The target is the UPF0102 protein CJ255_10935 from Chloroflexota.

Target sequence: MSGANTPLARRNLGLCGEAAAAAHLRRAGWHIIARNWRCSVGEIDLIAQRGGLLAFVEVRTRRAGMLQGPSPEESITPTKARRLVTLAYSYLEAAAIPPDSLWRIDLIAVELDYSGRVVRLTQIEHAVEGET

Starting minibinder sequence: MKIRKSLSRKELKKALIKLQKKVEKLYEEDPDNEDLFALNALINAILEDFEAEEEEDIEDDDDDDVFDEDFEDFINIINGLEEELEELEEEAAA

Co-folded model of the target and the binder:
């Protein structure tokens, strides 16, 4: 029997949250441009576009109601926020996207029940202020 | 190990549903297994994402069944999921 909190389980829960967020975004009219986009300074969970707006999406996944833990809507720390802004600019440069393009950073919080189903998904728009 | 190089969208969905059923059965038999919980949750979420992508294609006139980044990612994900399931099945059968 595998024990609780294994590396495999943590990886798959993260991927689960990303897939759930992607489904939510598609149904809201977004097109998924990239998943787990990487550069030398880190990784962006999802990149999506709707019309002229580009969203860099941070995804957080939690099991609902089990143990004490942060709220799904908990804000992004200042350190993480700075990294996400750096990653956003890195993507814009790599994709040759004009510097005056509209973009933002969103947070999607995903809560799973005891059977692994999504029971809540919250999108927090403009979760981080970008500098243009 | 099975490696899928190219599958149609319909074939990918069928493969995901087959994996879903296998994992659900294993999880029902071992509900304290965190690896099975996470794998079950992941497969369900991938199916939701796949179905949401299908809804997009209804609105598009272009032939978008041609291979793209999202489609390639699903093929790689399925191959990885099959490997993980085989490993977990061996543990359960022991």
């Amino acid at each position: 029997m595998s024990g609780a909190n294994t590396p495999l389980a943590r990886r798959n829960l993260g991927l689960c949250g990303e897939a759930a967020a992607a489904a939510h975004l598609r149904r809201a009219g977004w097109h998924i441009i990239a998943r787990n986009w990487r550069c030398s300074v880190g990784e962006i969970d999802l990149i999506a576009q709707r019309g002229g707006l580009l969203a860099f999406v941070e995804v957080r996944t939690r099991r609902a109601g089990m143990l004490q833990g942060p709220s799904p809507e908990e804000s992004i720390t200042p350190t993480k926020a700075r990294r996400l802004v750096t990653l956003a600019y890195s993507y814009l440069e790599a994709a040759a996207i004009p510097p005056d393009s509209l973009w933002r950073i969103d947070l999607i919080a995903v809560e799973l029940d005891y059977s692994g189903r999504v029971v809540r998904l919250t999108q927090i728009e403009h979760a981080v202020e970008g500098e243009t | 190990m099975k490696i899928r190089k190219s599958l149609s969208r319909k074939e990918l969905k069928k493969a995901l549903i087959k994996l879903q059923k296998k994992v659900e059965k294993l999880y029902e038999e071992d509900p304290d297994n965190e690896d099975l919980f996470a794998l079950n949750a992941l497969i369900n979420a991938i199916l939701e994402d796949f179905e949401a992508e299908e809804e997009e294609d209804i609105e598009d006139d272009d032939d978008d069944d041609v291979f793209d980044e999202d489609f390639e990612d699903f093929i790689n994900i399925i191959n990885g999921l099959e490997e993980e399931l085989e490993e977990l099945e061996e543990e359960a059968a022991a």

All structures and effects on binding described here are computed predictions, not measurements.

## Trial 1: L42Q+F74L

With L42Q+F74L, the binder is predicted to bind far less readily than the starting design, which remains the parent. Binder L42, in helix 2, rests against target N12, L15 and C16, while F74, in helix 4, only grazes target R35. The variant cannot be placed reliably; losing the hydrophobic leucine is a plausible cause, but F74L may contribute.

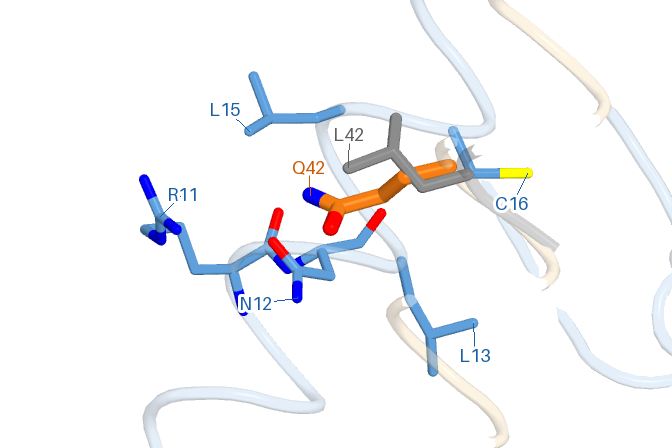
L42Q overlaid on the parent's pose near target N12, L15 and C16, with the old side chain gray, the new one orange and target residues blue. Only one of the repeated predictions is pictured each time, with dashes for its possible hydrogen bonds; the description keeps to bonds found in a majority of the models.

## Trial 2: D49E+E84Q

The binder bearing D49E+E84Q is predicted to engage the target more tightly and becomes the parent. In helix 2, E49 keeps the salt bridges to target R26 and R35 and adds contact with A22 and A23, probably through its extra methylene. In helix 4, Q84 gives up a salt bridge to target R11 but still touches L8 and hydrogen-bonds to N12. Either substitution could supply the gain.

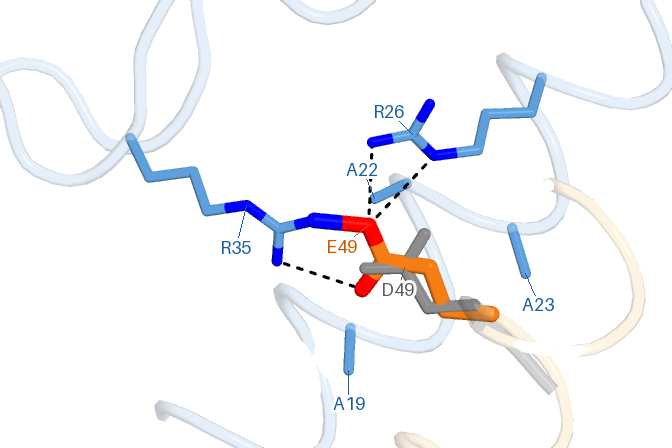
D49E beside target A22, A23, R26 and R35.

## Trial 3: D70E+I78V

The D70E+I78V form is modelled on a par with the parent and is not kept. In helix 4, E70 gains a salt bridge to target R26, while position 78 makes no lasting target contact either way. Binder E53 loses its contact with R26, possibly offsetting the new bridge.

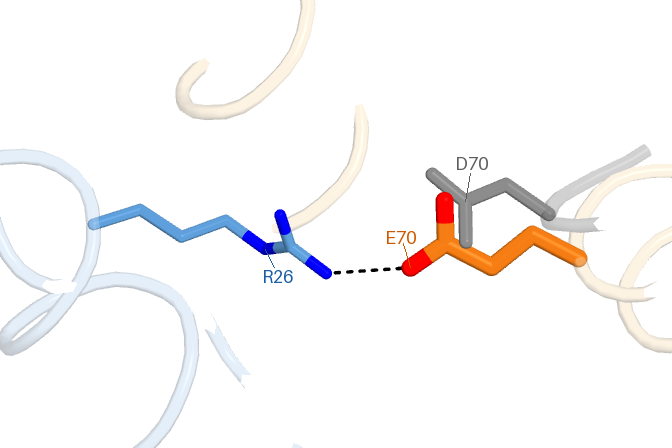
D70E beside target R26.

## Trial 4: F37N+E51V

With F37N+E51V, predicted binding is far weaker. Binder F37, in helix 2, nestles among target L13, R63, L112 and the Y114–G116 loop, whereas N37 only brushes Y114 and S115. Binder Y27 and N40 also lose their hydrogen bonds to that loop's backbone. Since E51 hardly reaches target R27, the missing aromatic ring is the likelier cause.

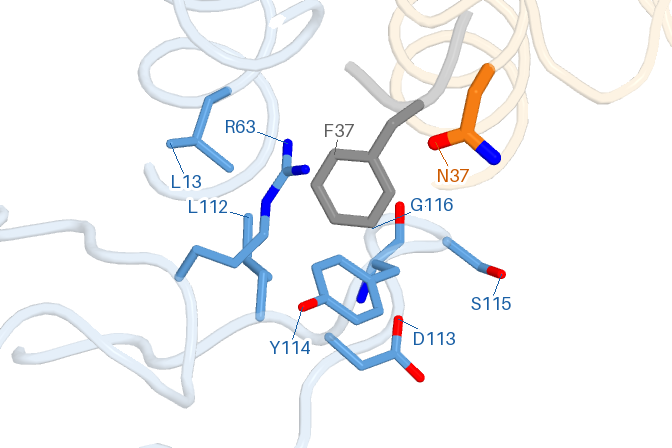
F37N among target L13, R63 and L112–G116.

## Trial 5: A41E+E56H

The binder bearing A41E+E56H is expected to engage far less tightly than the parent, and no reliable complex emerges. Binder A41 lies against target C16 and G116, where a long, charged side chain probably cannot fit. E56H also removes the acid that pairs with target R26.

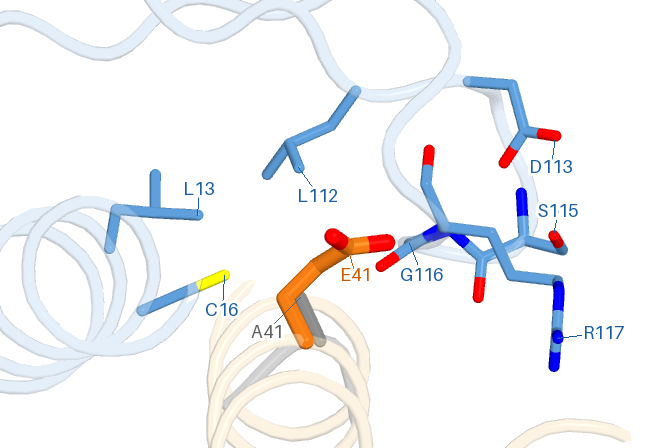
A41E overlaid on the parent's pose near target C16 and G116.

## Trial 6: A38V+Q84S

The A38V+Q84S form is predicted to perform far worse than the parent, with no dependable binding arrangement. Binder A38 fits against target A9 and L13, so a branched valine may crowd that helix. Serine may also be too short to replace Q84 at target L8 and N12.

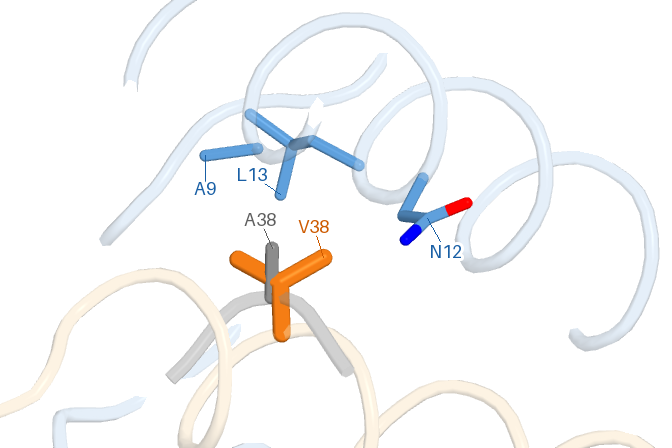
A38V beside target A9, N12 and L13.

## Trial 7: E48R+Q84E

Given E48R+Q84E, the binder is predicted to bind far less readily. Binder E48 forms a salt bridge with target R27, whereas R48 merely skims A23, R27 and G116. Binder N40 also loses its hydrogen bond to target S115. E84 restores the starting residue and retains contact with target L8 and N12, so the charge reversal is the stronger suspect.

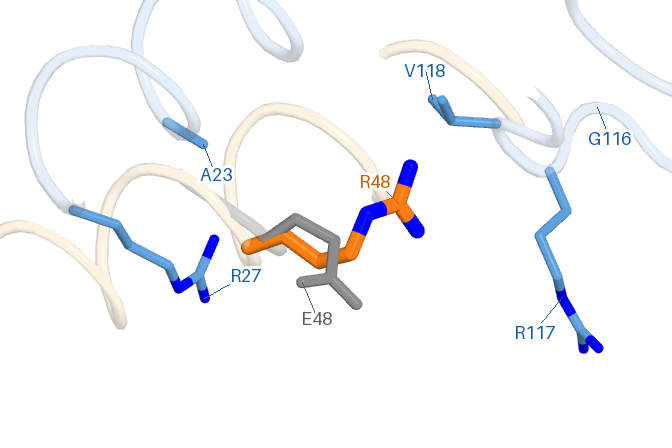
E48R near target A23, R27 and G116.

## Trial 8: E49R+E56R

The binder bearing E49R+E56R is modelled as engaging less tightly than the parent. Both glutamates pair with target R26, and E49 also with R35. R49 instead puts positive charge beside R26, and R56 has no persistent contact. Binder D70 gains a bridge to target R35, apparently too little to compensate.

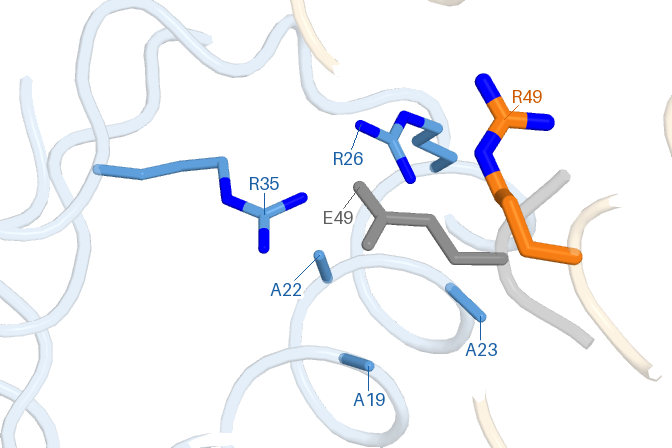
E49R beside target A22, A23, R26 and R35.

## Trial 9: D35L+A52D

The D35L+A52D form is computed to perform far worse than the parent. Binder L35 touches target N5 and L8 but cannot make D35's hydrogen bonds to T6 and the A9 backbone. D52 trades alanine's close fit against target A23, R26 and R27 for a salt bridge to R27. Binder A45 and E49 lose packing too, suggesting that helix 2 seats less well.

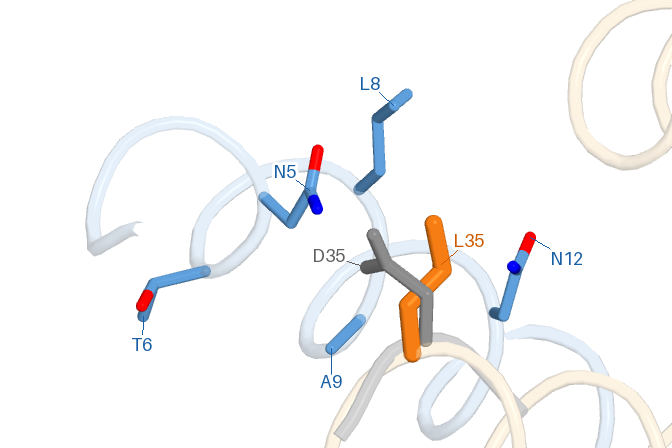
D35L among target N5, T6, L8 and A9.

## Trial 10: F37Y+A41I

With F37Y+A41I, predicted binding falls sharply, and the binder's placement is uncertain. Tyrosine adds only a hydroxyl to the ring beside the target's Y114–G116 loop, while isoleucine adds branched bulk against target C16 and G116. Crowding at binder position 41 would also fit trial 5.

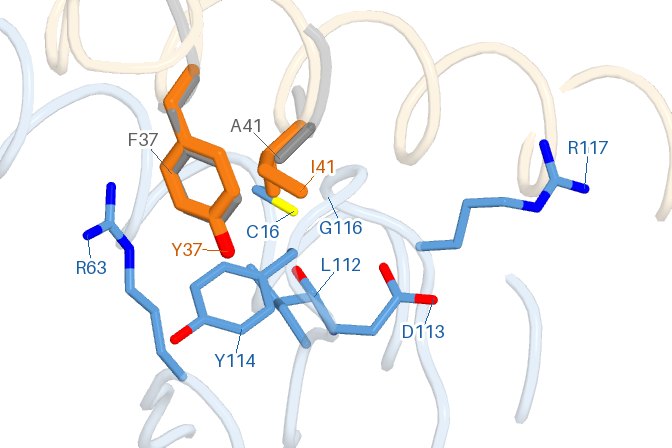
F37Y+A41I overlaid on the parent's pose near target C16, R63, Y114 and G116.

## Trial 11: F37Y+L42H

The binder bearing F37Y+L42H is predicted to engage about as tightly as the parent, which is retained. Y37 keeps most of the ring's contacts and hydrogen-bonds to target R63 and the D113 backbone. H42 stays against target L15 and C16 and hydrogen-bonds to N12, though the bond from binder N40 to target S115 disappears. Tolerance of tyrosine here points to A41I as the problem in trial 10.

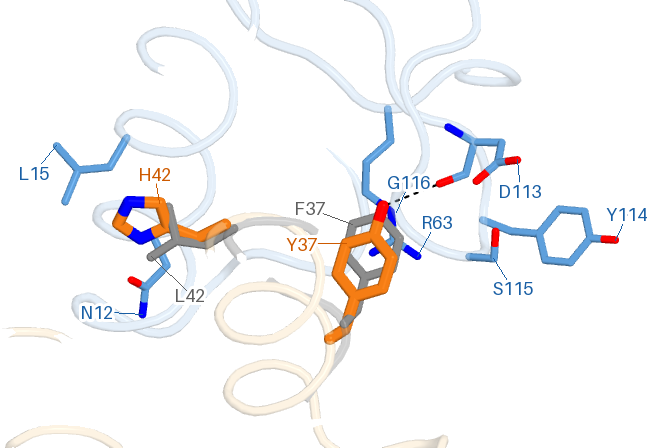
F37Y+L42H with target N12, L15, R63 and D113.

## Trial 12: L39Q+E53I

The L39Q+E53I form is predicted to perform better and becomes the parent. Binder Q39 lightly touches target L8 as well as N12, and I53 lies against target R26 as E53 did. Elsewhere, binder E34 gains a hydrogen bond to the target N5 backbone, and I46 replaces A45 against target A19. These small shifts do not clearly explain the gain.

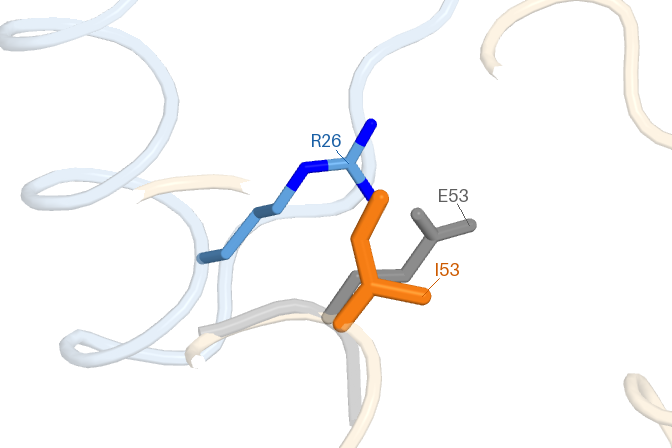
E53I beside target R26.

## Trial 13: D70E+G80E

With D70E+G80E, the binder is expected to bind much as before, so the parent stays. In this parent, binder D70 bridges target R26 and R35, whereas E70 reaches only R26. E80, also in helix 4, adds a salt bridge to target R11, and the two effects may cancel.

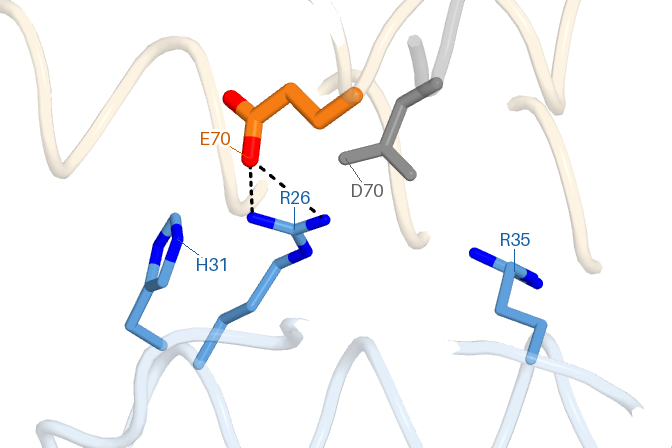
D70E near target R26, H31 and R35.

## Trial 14: E48R+E49D

The binder bearing E48R+E49D is predicted to engage far less tightly than the parent. R48 abandons target R27 and hydrogen-bonds to the backbone of S115 and G116, while D49 holds no stable contact. Aspartate reaches target R26 and R35 in the starting design, so its disengagement here may reflect a shift driven by R48.

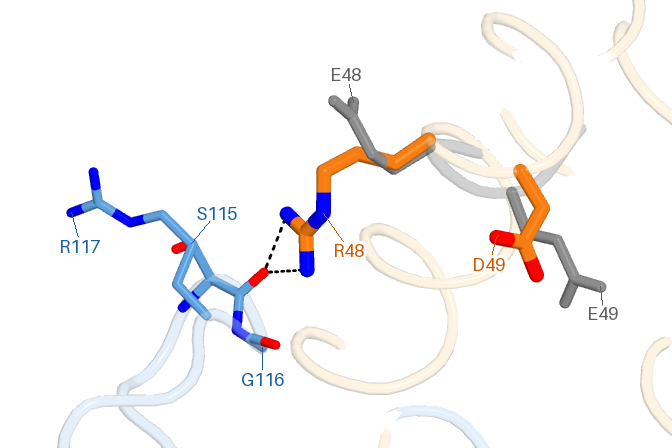
E48R+E49D with target S115, G116 and R117, the parent overlaid on the new pose.

## Trial 15: S8Q+I46L

The S8Q+I46L form is modelled level with the parent and is not carried forward. Binder position 8, in a loop, has no sustained target contact with either residue. L46 meets target A19 as I46 does, suggesting that either hydrophobic shape serves.

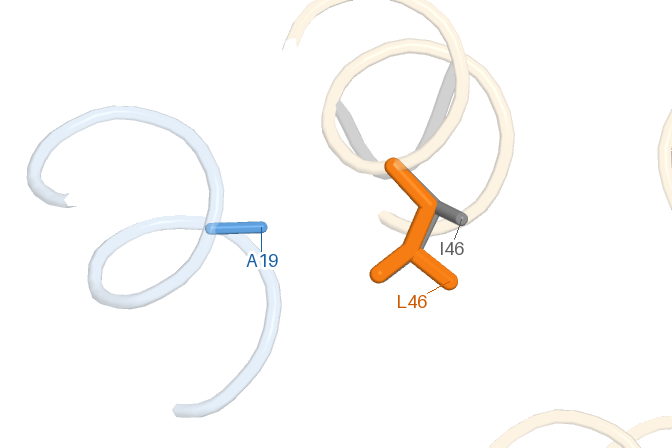
I46L beside target A19.

## Trial 16: E34N+F37Y

With E34N+F37Y, predicted binding is about unchanged, and the parent stands. Binder N34 exchanges a hydrogen bond to the target N5 backbone for bonds to the A4 backbone and R63. Y37 again bonds to the target D113 backbone but loses L112. The added polar contacts bring no evident net benefit.

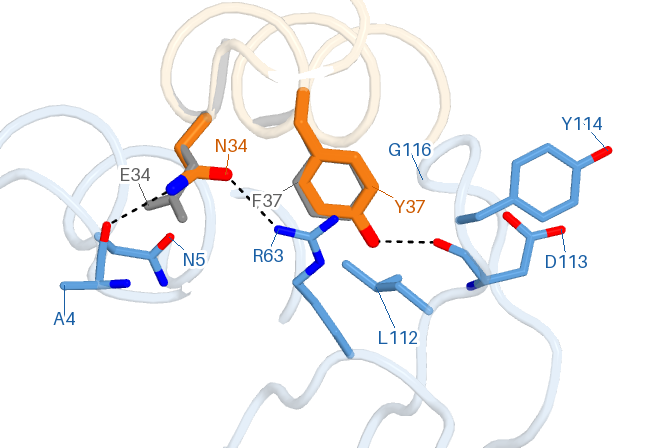
E34N+F37Y with target A4, N5, R63 and D113.

## Trial 17: A52V+E56L

The binder bearing A52V+E56L is computed to engage about as tightly as the parent and is not kept. V52 retains target R26 and R27 but loses A23. L56 still leans on target R26 without a salt bridge, suggesting that charge at binder position 56 is dispensable.

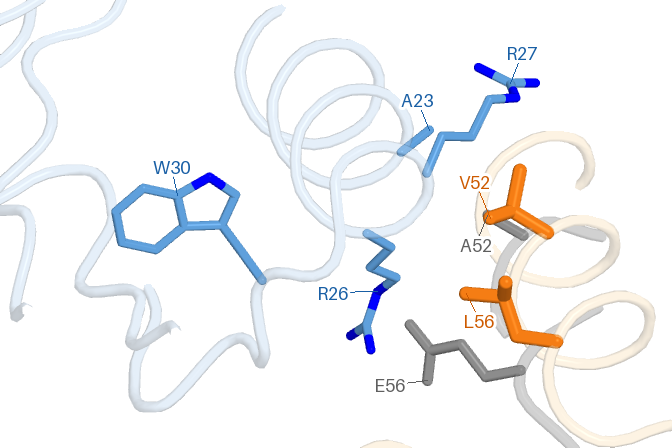
A52V+E56L beside target A23, R26, R27 and W30.

## Trial 18: A38R+E48K

The A38R+E48K form is predicted to perform far worse than the parent and has no well-defined placement. Arginine probably overfills the space binder A38 occupies against target A9 and L13, while lysine reverses the charge facing target R27. Either could account for the drop.

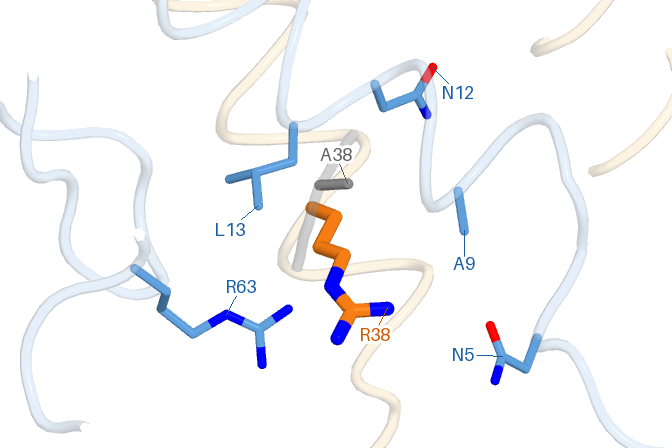
A38R near target A9, N12, L13 and R63.

## Trial 19: E49R+E56Y

With E49R+E56Y, the binder is predicted to bind less readily than the parent. R49 touches target R26 but sets like charges together in place of the bridges to R26 and R35, and Y56 makes no lasting contact. As in trial 8, binder E48 also loses target R27, suggesting that the disruption spreads.

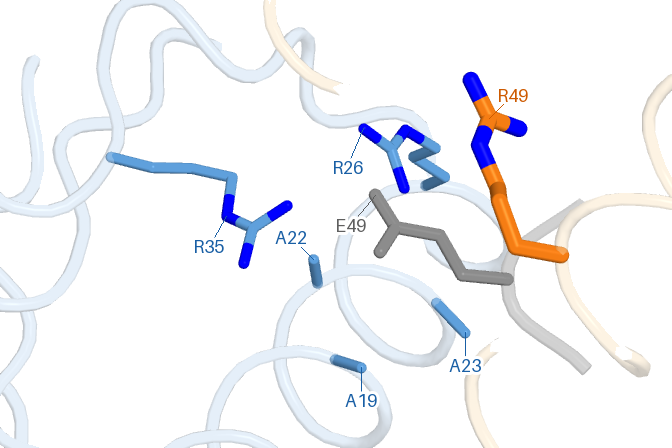
E49R with target A22, A23, R26 and R35.

## The resulting design

The best design is the parent from trial 12, carrying L39Q+D49E+E53I+E84Q. It is predicted to bind far better than the starting design, with a confidently modelled interface.

Final sequence: MKIRKSLSRKELKKALIKLQKKVEKLYEEDPDNEDLFAQNALINAILEEFEAIEEEDIEDDDDDDVFDEDFEDFINIINGLEEQLEELEEEAAA

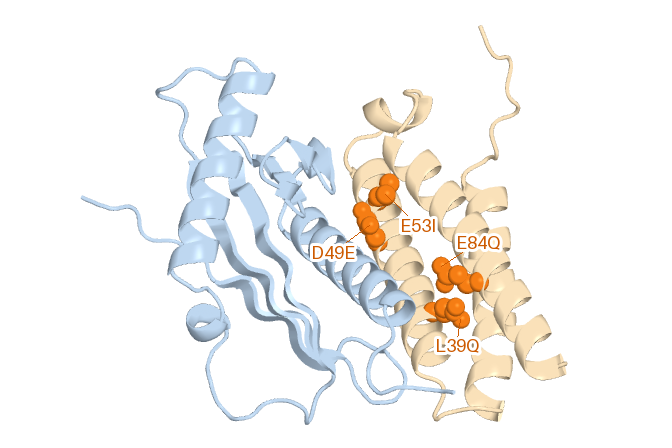
The final complex, with the target pale blue, the binder pale orange and side chains that differ from the start as orange spheres.

## What this target wants

The predictions favor an interface carried by binder helix 2, although paired substitutions make each position's role an inference. Position 37 suits an aromatic ring, phenylalanine or tyrosine, against target L13, R63 and the Y114–G116 loop. Alanine is favored at 38 and 41, where every variant with a larger residue fares far worse. Leucine or histidine serves at 42, and isoleucine or leucine at 46.

Facing target R26, R27 and R35, the predictions favor glutamate at binder positions 48 and 49, while uncharged, hydrophobic residues are accommodated at 52, 53 and 56. Binder Q39, I53 and Q84 belong to the improving pairs and are worth retaining, as is the hydrogen-bonding D35.

The predictions argue most consistently against bulk at 38 or 41 and positive charge at 48 or 49, and more tentatively against F37N, L42Q, D35L and A52D. New salt bridges from helix 4 bring no net predicted gain in the pairs tried.